A lone tryptophan sits in a patch of leucines, phenylalanines and charged side chains on a bacterial ASCH domain-containing protein. This mostly helical surface is the target for a 94-residue minibinder.

Target sequence: MKAITLTQPWATLVAIGAKRIETRSWSTAYRGPLAIHAAKTFPKDARDLCRDLYPGAALFSSVLIAAGYDRIAQIPLGVVVATCELVAVKRIIPGYIKVLRDQMGHFNSEQEIAFGDYTPGRYAWILADVRSLDAPIPAKGALGLWEWSER

Starting binder: KELEELLKEFSGFENLGVNYARAFYKKGKITKEELIELLEKFKGKYPEEQFALVAKLLYKKGKISKETFEELIKSIESGAFPKVFRIFDKILKE

The predicted pose of the binder on its target:
Amino acid sequence: MKAITLTQPWATLVAIGAKRIETRSWSTAYRGPLAIHAAKTFPKDARDLCRDLYPGAALFSSVLIAAGYDRIAQIPLGVVVATCELVAVKRIIPGYIKVLRDQMGHFNSEQEIAFGDYTPGRYAWILADVRSLDAPIPAKGALGLWEWSER
Amino acid sequence: KELEELLKEFSGFENLGVNYARAFYKKGKITKEELIELLEKFKGKYPEEQFALVAKLLYKKGKISKETFEELIKSIESGAFPKVFRIFDKILKE
Repeated sequence: MKAITLTQPWATLVAIGAKRIETRSWSTAYRGPLAIHAAKTFPKDARDLCRDLYPGAALFSSVLIAAGYDRIAQIPLGVVVATCELVAVKRIIPGYIKVLRDQMGHFNSEQEIAFGDYTPGRYAWILADVRSLDAPIPAKGALGLWEWSER
Repeated sequence: KELEELLKEFSGFENLGVNYARAFYKKGKITKEELIELLEKFKGKYPEEQFALVAKLLYKKGKISKETFEELIKSIESGAFPKVFRIFDKILKE
């Protein structure tokens, strides 16, 4: 199965259904089953977004707490956390955020936008059918789109 | 109070600029009057517009350097929101 590696908390946000678009600087022709791998490293600036330091940061932490992640030590690292279907990859052009706002009446468009980098020239990877793993599976990640061997 | 009533209108991810404006007020980086003025200006605006208003006020008050202000504005205008959050969080810790 193909896999991509995300830095936490974004890997867990995908796994719990709070993030459905992954933004990347590169594209792929691949479509189909995709494993979501959480990076081994957890940078301080990413950890700080998960802390309830100020009302602004509380929105990231409240999403994680509602899904049962009320302590940063509970956020899994170096593991596959979910599988999904990569259904589309769209180039981000100027005005793409407006398109998302117009189309995402079923989802909180501002939540999705806040969880990604929508700089024009990047790519939006559209994820569907996300299934969280009951027990995350240890795996060593690689750059780009890599091959994960299920056990 | 009027401030408390006004803040009730601004919740969720569509109002992330309010969350940062409130945080800067609690840290003493902006005044209560400046917070109220920002909230009035935020009406009908998207988060990136709200972030820009906060950044401009902090720069005008001398709370951030020209380099930080320029990096923040470029990140806001390009839609690099995780970078915007990291810069704001760094300022809040100062």

The structures and effects here come from a prediction model, and real binding may differ. Each step changes the template, meaning the best binder so far, and is judged against it.

## Step 1: F85N and L92K

Problem: What do two polar changes, F85N and L92K, do in the binder's last helix?

Solution: Computed binding goes down. Phe85 originally rests against the target's Phe60 and Ala114, and Leu92 against its Tyr54. The variant cannot be placed reliably, possibly because it loses hydrophobic surface at either position.

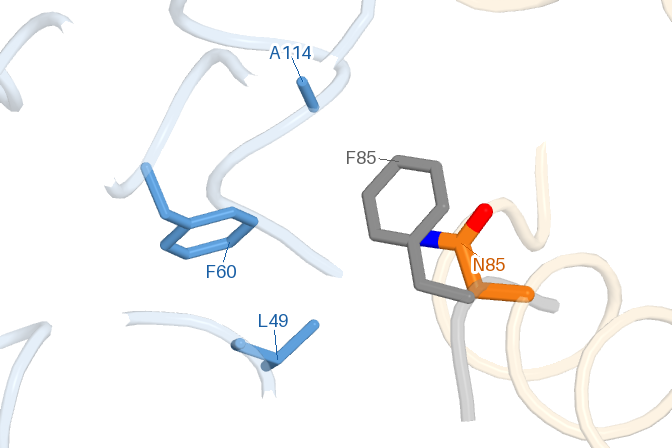
F85N, old side chain gray and new orange, with target Leu49, Phe60 and Ala114 in blue. Here and below, any dashes link polar atoms that lie close in one sampled model; some don't hold up in repeat predictions, and the text doesn't count them.

## Step 2: E48M

Problem: How does E48M, in the binder's fourth helix, fare?

Solution: It is predicted to bind worse. Glu48 forms a salt bridge with target Arg101, which neutral methionine cannot replace, and the binder's placement becomes uncertain.

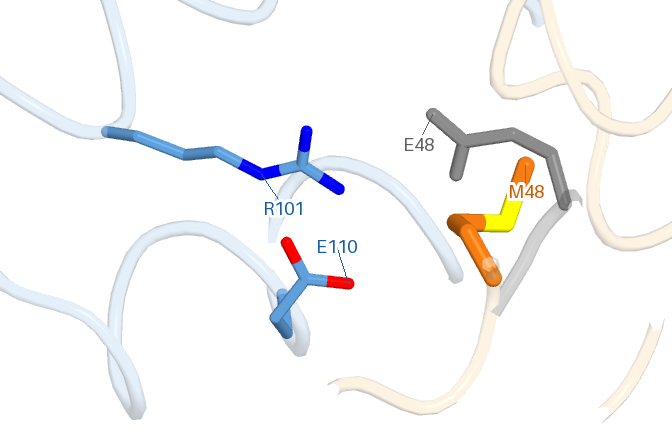
E48M beside target Arg101 and Glu110.

## Step 3: E48N

Problem: What about a polar side chain there, with E48N?

Solution: Predicted affinity decreases, again without a dependable docking. Asparagine is shorter than glutamate and uncharged. Together, the two replacements suggest that a negative charge facing target Arg101 matters.

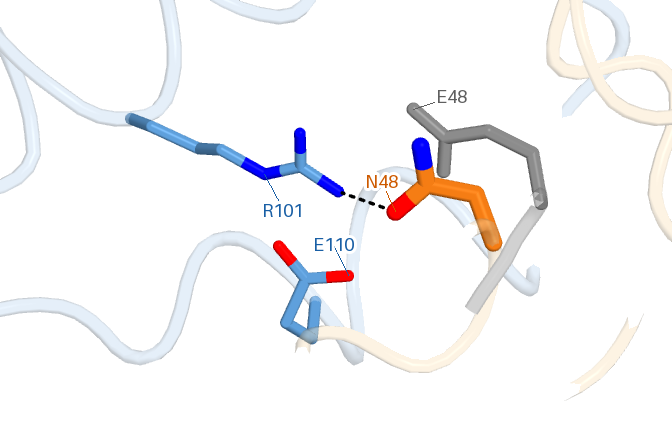
E48N beside target Arg101 and Glu110.

## Step 4: K27F

Problem: What happens when K27F adds a ring to the binder's second helix?

Solution: The change is predicted to be tolerated, with no gain, so the template stays. Neither side chain consistently reaches the target.

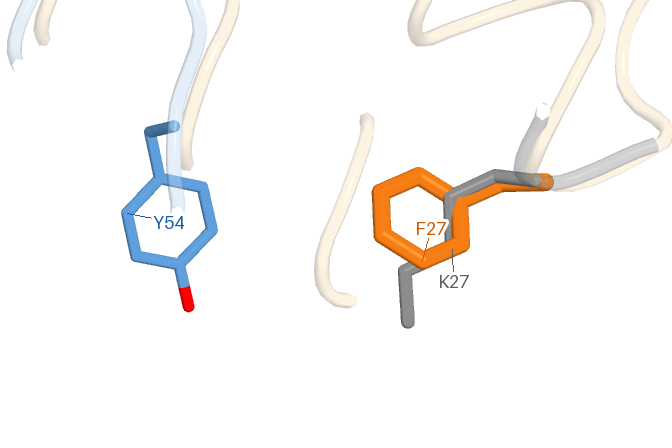
K27F with target Tyr54.

## Step 5: F13H and E14H

Problem: How does the binder's early loop take F13H and E14H?

Solution: The modelled interface deteriorates. Phe13 nestles among target Leu59, Val63, Glu110, Gln111, Ala114 and Phe115, while Glu14 meets that same Glu110. The variant has no trustworthy placement. Histidine may be too polar for this largely greasy spot, though either change could be responsible.

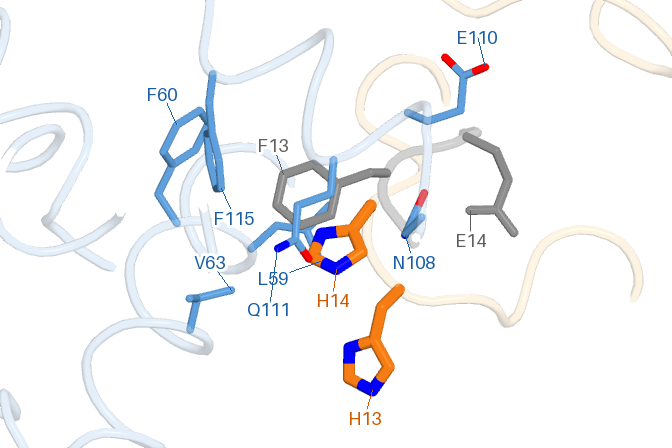
F13H and E14H laid onto the earlier pose, near target Leu59, Val63, Glu110 and Phe115.

## Step 6: P82I

Problem: What does P82I do in the binder's last helix?

Solution: Computed binding goes up, and this becomes the template. Pro82 touches target Gly116, whereas Ile82 reaches the site's tryptophan, Trp10. A branched hydrocarbon plausibly fits well against that broad ring.

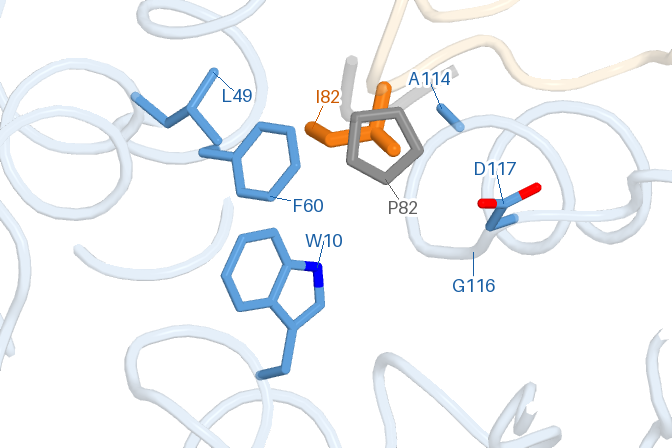
P82I near target Trp10 and Gly116.

## Step 7: N19H and D89N

Problem: How do N19H in the binder's second helix and D89N in its last perform together?

Solution: Predicted affinity increases, and both are kept. Position 19 trades target Pro55 for Leu59, while position 89 loses its charge but stays against target Tyr54. Either the new ring contact or the neutral amide might help.

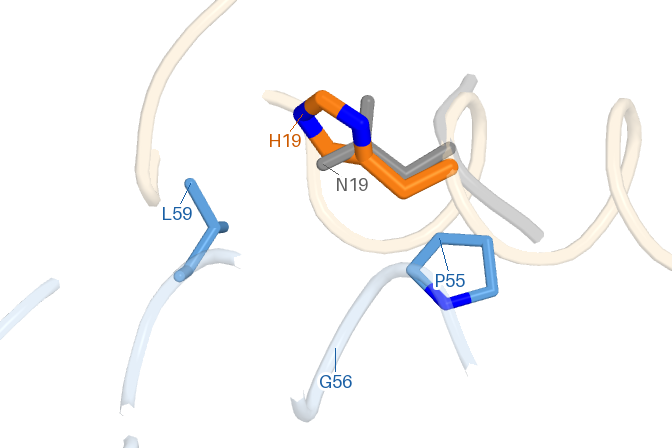
N19H with target Pro55, Gly56 and Leu59.

## Step 8: N89S

Problem: What follows when N89S shortens that new side chain?

Solution: The design is predicted to bind worse. Ser89 leaves target Tyr54 and only grazes target Leu49 and Asp52. The binder's Leu92 and Lys93 lose Tyr54 too, suggesting that position 89 helps seat the end of this helix.

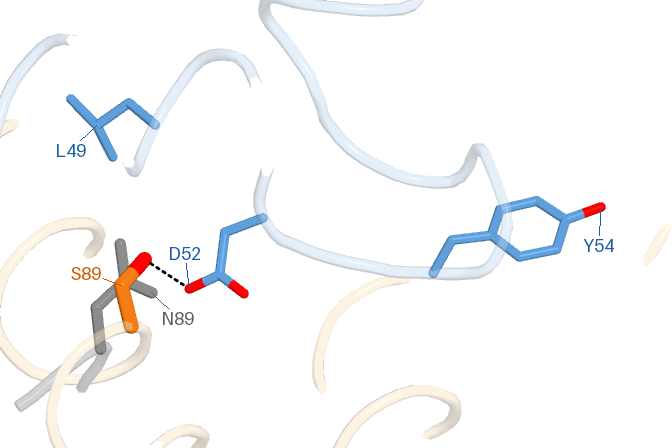
N89S with target Leu49, Asp52 and Tyr54.

## Step 9: F13P and G79Y

Problem: What comes of changing two binder loops with F13P and G79Y?

Solution: The modelled interface improves, and both enter the template. On the target, Pro13 keeps Leu59, Glu110 and Gln111, gives up Val63, Ala114 and Phe115, and gains Phe107. Tyr79 preserves the backbone hydrogen bond to target Tyr118 and adds contact with target Ile97. Binder His19 also picks up target Ala58. A stiffer loop or the added ring could explain the gain.

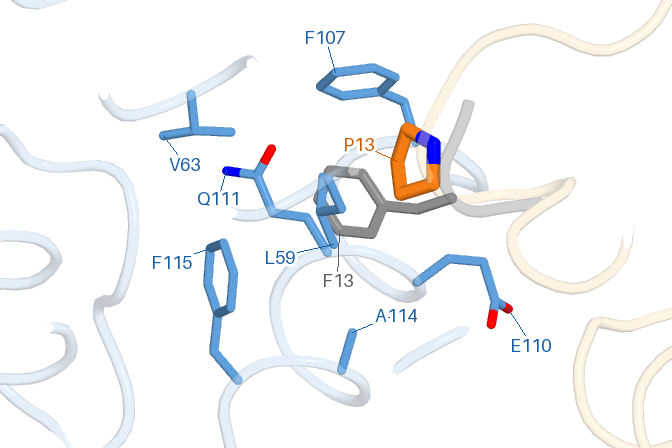
F13P among target Leu59, Phe107, Glu110 and Gln111.

## Step 10: K26W

Problem: What does K26W do on the binder's second helix?

Solution: Computed binding holds level, and the template is unchanged. Lys26 has no lasting partner, while tryptophan lies against target Tyr54 and Pro55. The contacts do not explain why this brings no benefit.

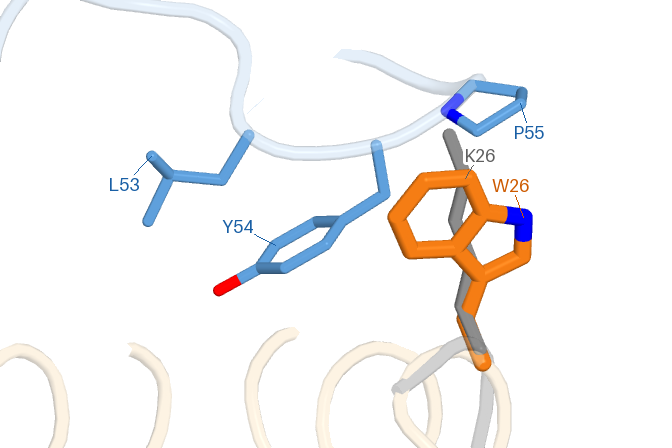
K26W beside target Leu53, Tyr54 and Pro55.

## Step 11: F81L and F85W

Problem: How does the binder's last helix respond to F81L and F85W?

Solution: Predicted affinity decreases sharply. Phe81 covers target Ile113 and Ala114, but leucine only skims Ile113. Trp85 keeps target Phe60 and Ala114 yet loses Leu49, and binder Ile82 parts from target Trp10 and Phe115. Both replacements are hydrophobic, so shape seems to matter here.

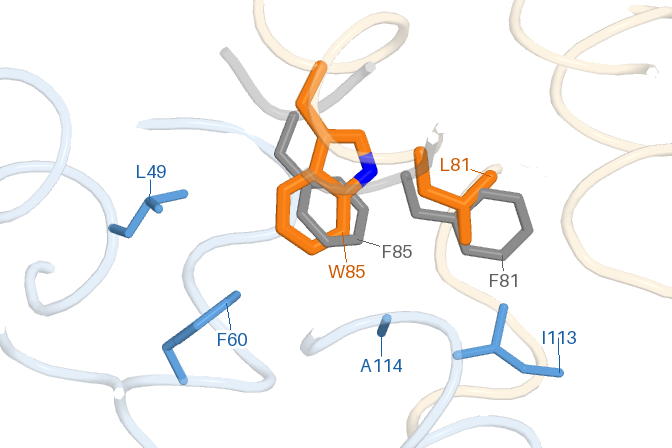
F85W and F81L with target Leu49, Phe60, Ile113 and Ala114.

## Step 12: Y46H

Problem: What is the effect of a smaller ring, Y46H, in a binder loop?

Solution: Predicted affinity stays about the same, and Tyr46 remains. Histidine keeps contact with target Arg101 and loses target His106, which therefore seems a dispensable partner for this position.

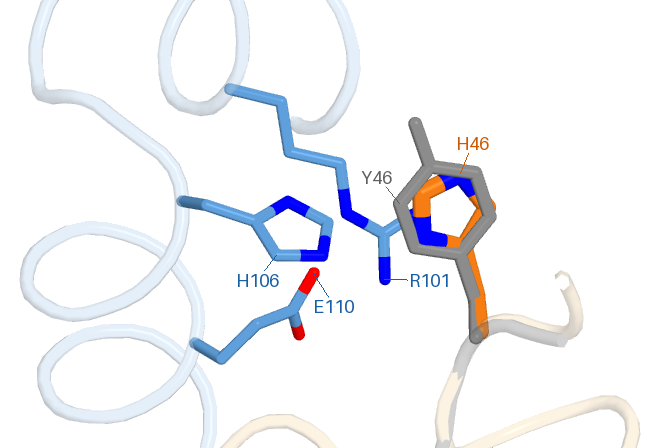
Y46H near target Arg101, His106 and Glu110.

## Step 13: A80S and F85P

Problem: How do A80S in a binder loop and F85P in the following helix fare?

Solution: The pair is predicted to be severely damaging. Ser80 hydrogen-bonds to target Asp117 and Thr119, which alanine hardly reaches. Pro85, however, loses target Phe60 and Ala114 and merely brushes Leu49. The missing ring, along with proline's tendency to disrupt helices, probably outweighs the new bonds.

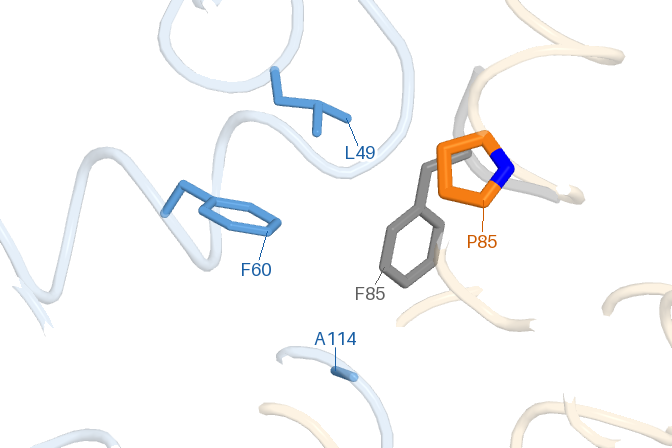
F85P with target Leu49, Phe60 and Ala114.

## Step 14: R22L and Y79G

Problem: What happens with R22L in the binder's second helix and the loop reversion Y79G?

Solution: Computed binding goes down steeply. Position 22 loses only a faint touch on target Pro55. Gly79 keeps the backbone bond to target Tyr118 but loses Ile97. New contacts from binder Ser78 to target Thr119, and a salt bridge from binder Lys83 to target Asp117, do not compensate. Losing the tyrosine is the likelier cause, though it is not tested alone.

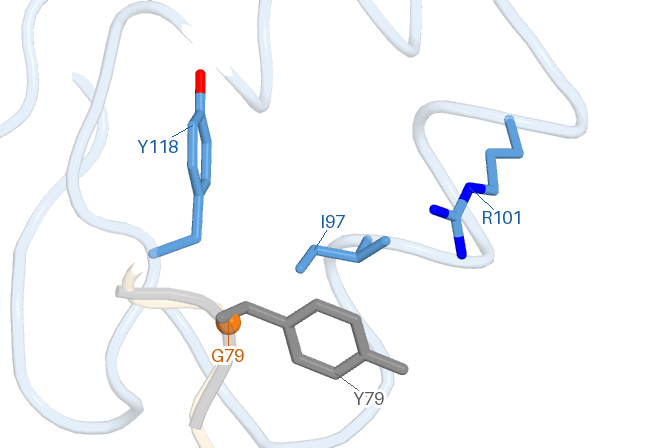
Y79G with target Ile97, Arg101 and Tyr118.

## Step 15: R86Y

Problem: What does R86Y do in the binder's last helix?

Solution: It is predicted to be advantageous and joins the template. Arg86 lies against target Asp45, and tyrosine keeps that contact while adding target Leu49. A ring with a polar tip may suit this border between charged and greasy surface.

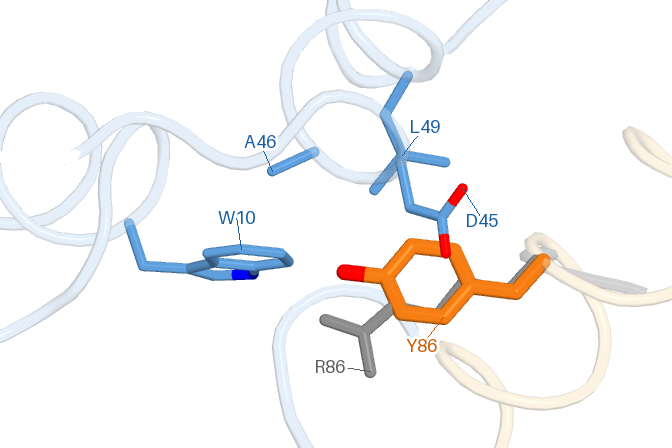
R86Y with target Trp10, Asp45, Ala46 and Leu49.

## Step 16: Y79F and A80V

Problem: How does the loop before that helix take the more hydrophobic Y79F and A80V?

Solution: The modelled interface deteriorates. Phe79 retains target Ile97 and the backbone bond to target Tyr118, but no longer nestles against the latter. Val80 makes fuller contact with target Asp117. The cost could lie in the lost hydroxyl or in crowding a charge with hydrocarbon.

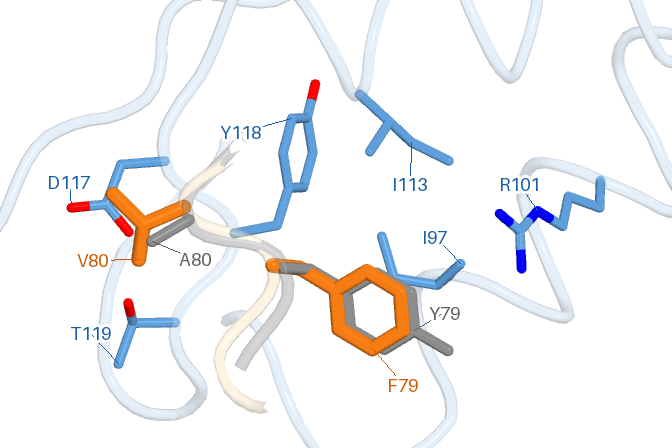
Y79F and A80V near target Ile97, Asp117 and Tyr118.

## Step 17: E14P and I82F

Problem: What results from E14P in the binder's early loop plus I82F in its last helix?

Solution: This variant is predicted to bind worse. Pro14 keeps target His106 and Phe107 and adds Glu110. Phe82 still meets target Trp10 but exchanges Phe115 and Gly116 for Asp117. The ring may fit less well, although the proline could also be responsible.

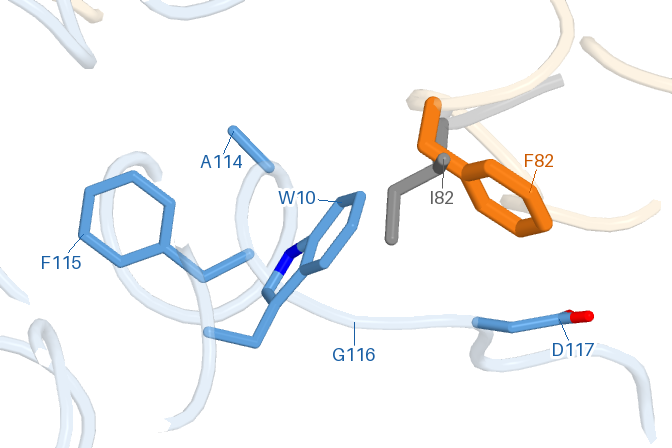
I82F with target Trp10, Phe115, Gly116 and Asp117.

## Step 18: I82K

Problem: What about a charge at the same position, with I82K?

Solution: Computed binding goes down. Lysine reaches target Trp10 but loses Phe115 and Gly116. Touching the tryptophan is apparently not enough, and a charged tip may sit poorly in this nonpolar spot.

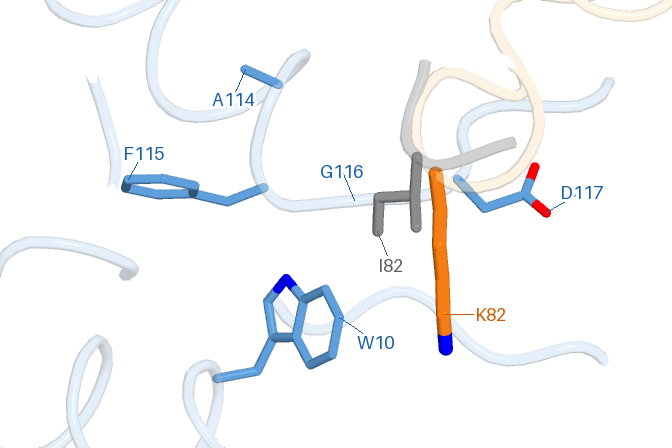
I82K with target Trp10, Phe115 and Gly116.

## What this target wants

The best design comes from step 15 and is predicted to bind far better than the start, with a confidently modelled interface. It carries F13P, N19H, G79Y, P82I, R86Y and D89N.

Final binder: KELEELLKEFSGPENLGVHYARAFYKKGKITKEELIELLEKFKGKYPEEQFALVAKLLYKKGKISKETFEELIKSIESYAFIKVFYIFNKILKE

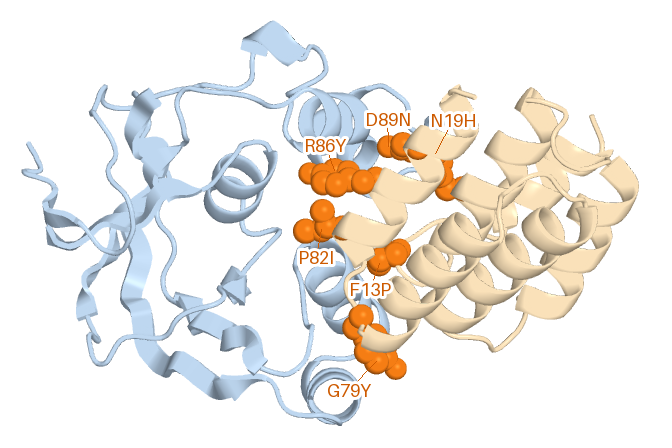
The final complex, target pale blue and binder pale orange, with changed side chains as orange spheres.

The predictions favor a closely fitted hydrophobic face on the binder's last helix: Phe81 against target Ile113 and Ala114, Ile82 against target Trp10 and Phe115, Phe85 against target Leu49 and Phe60, and Tyr86 spanning target Asp45 and Leu49.

Around that face, they favor a glutamate at binder position 48 for target Arg101, asparagine over serine at 89, and tyrosine at 79, with its backbone bonded to target Tyr118. Support for binder Tyr79, Pro13 and His19 comes only from paired changes, as does that for the two phenylalanines.

They argue against neutralizing binder position 48, putting lysine at 82, or reshaping the aromatic pair at 81 and 85. Extra rings at 26 and 27 bring no predicted gain, so a side chain's fit appears to count for more than added bulk.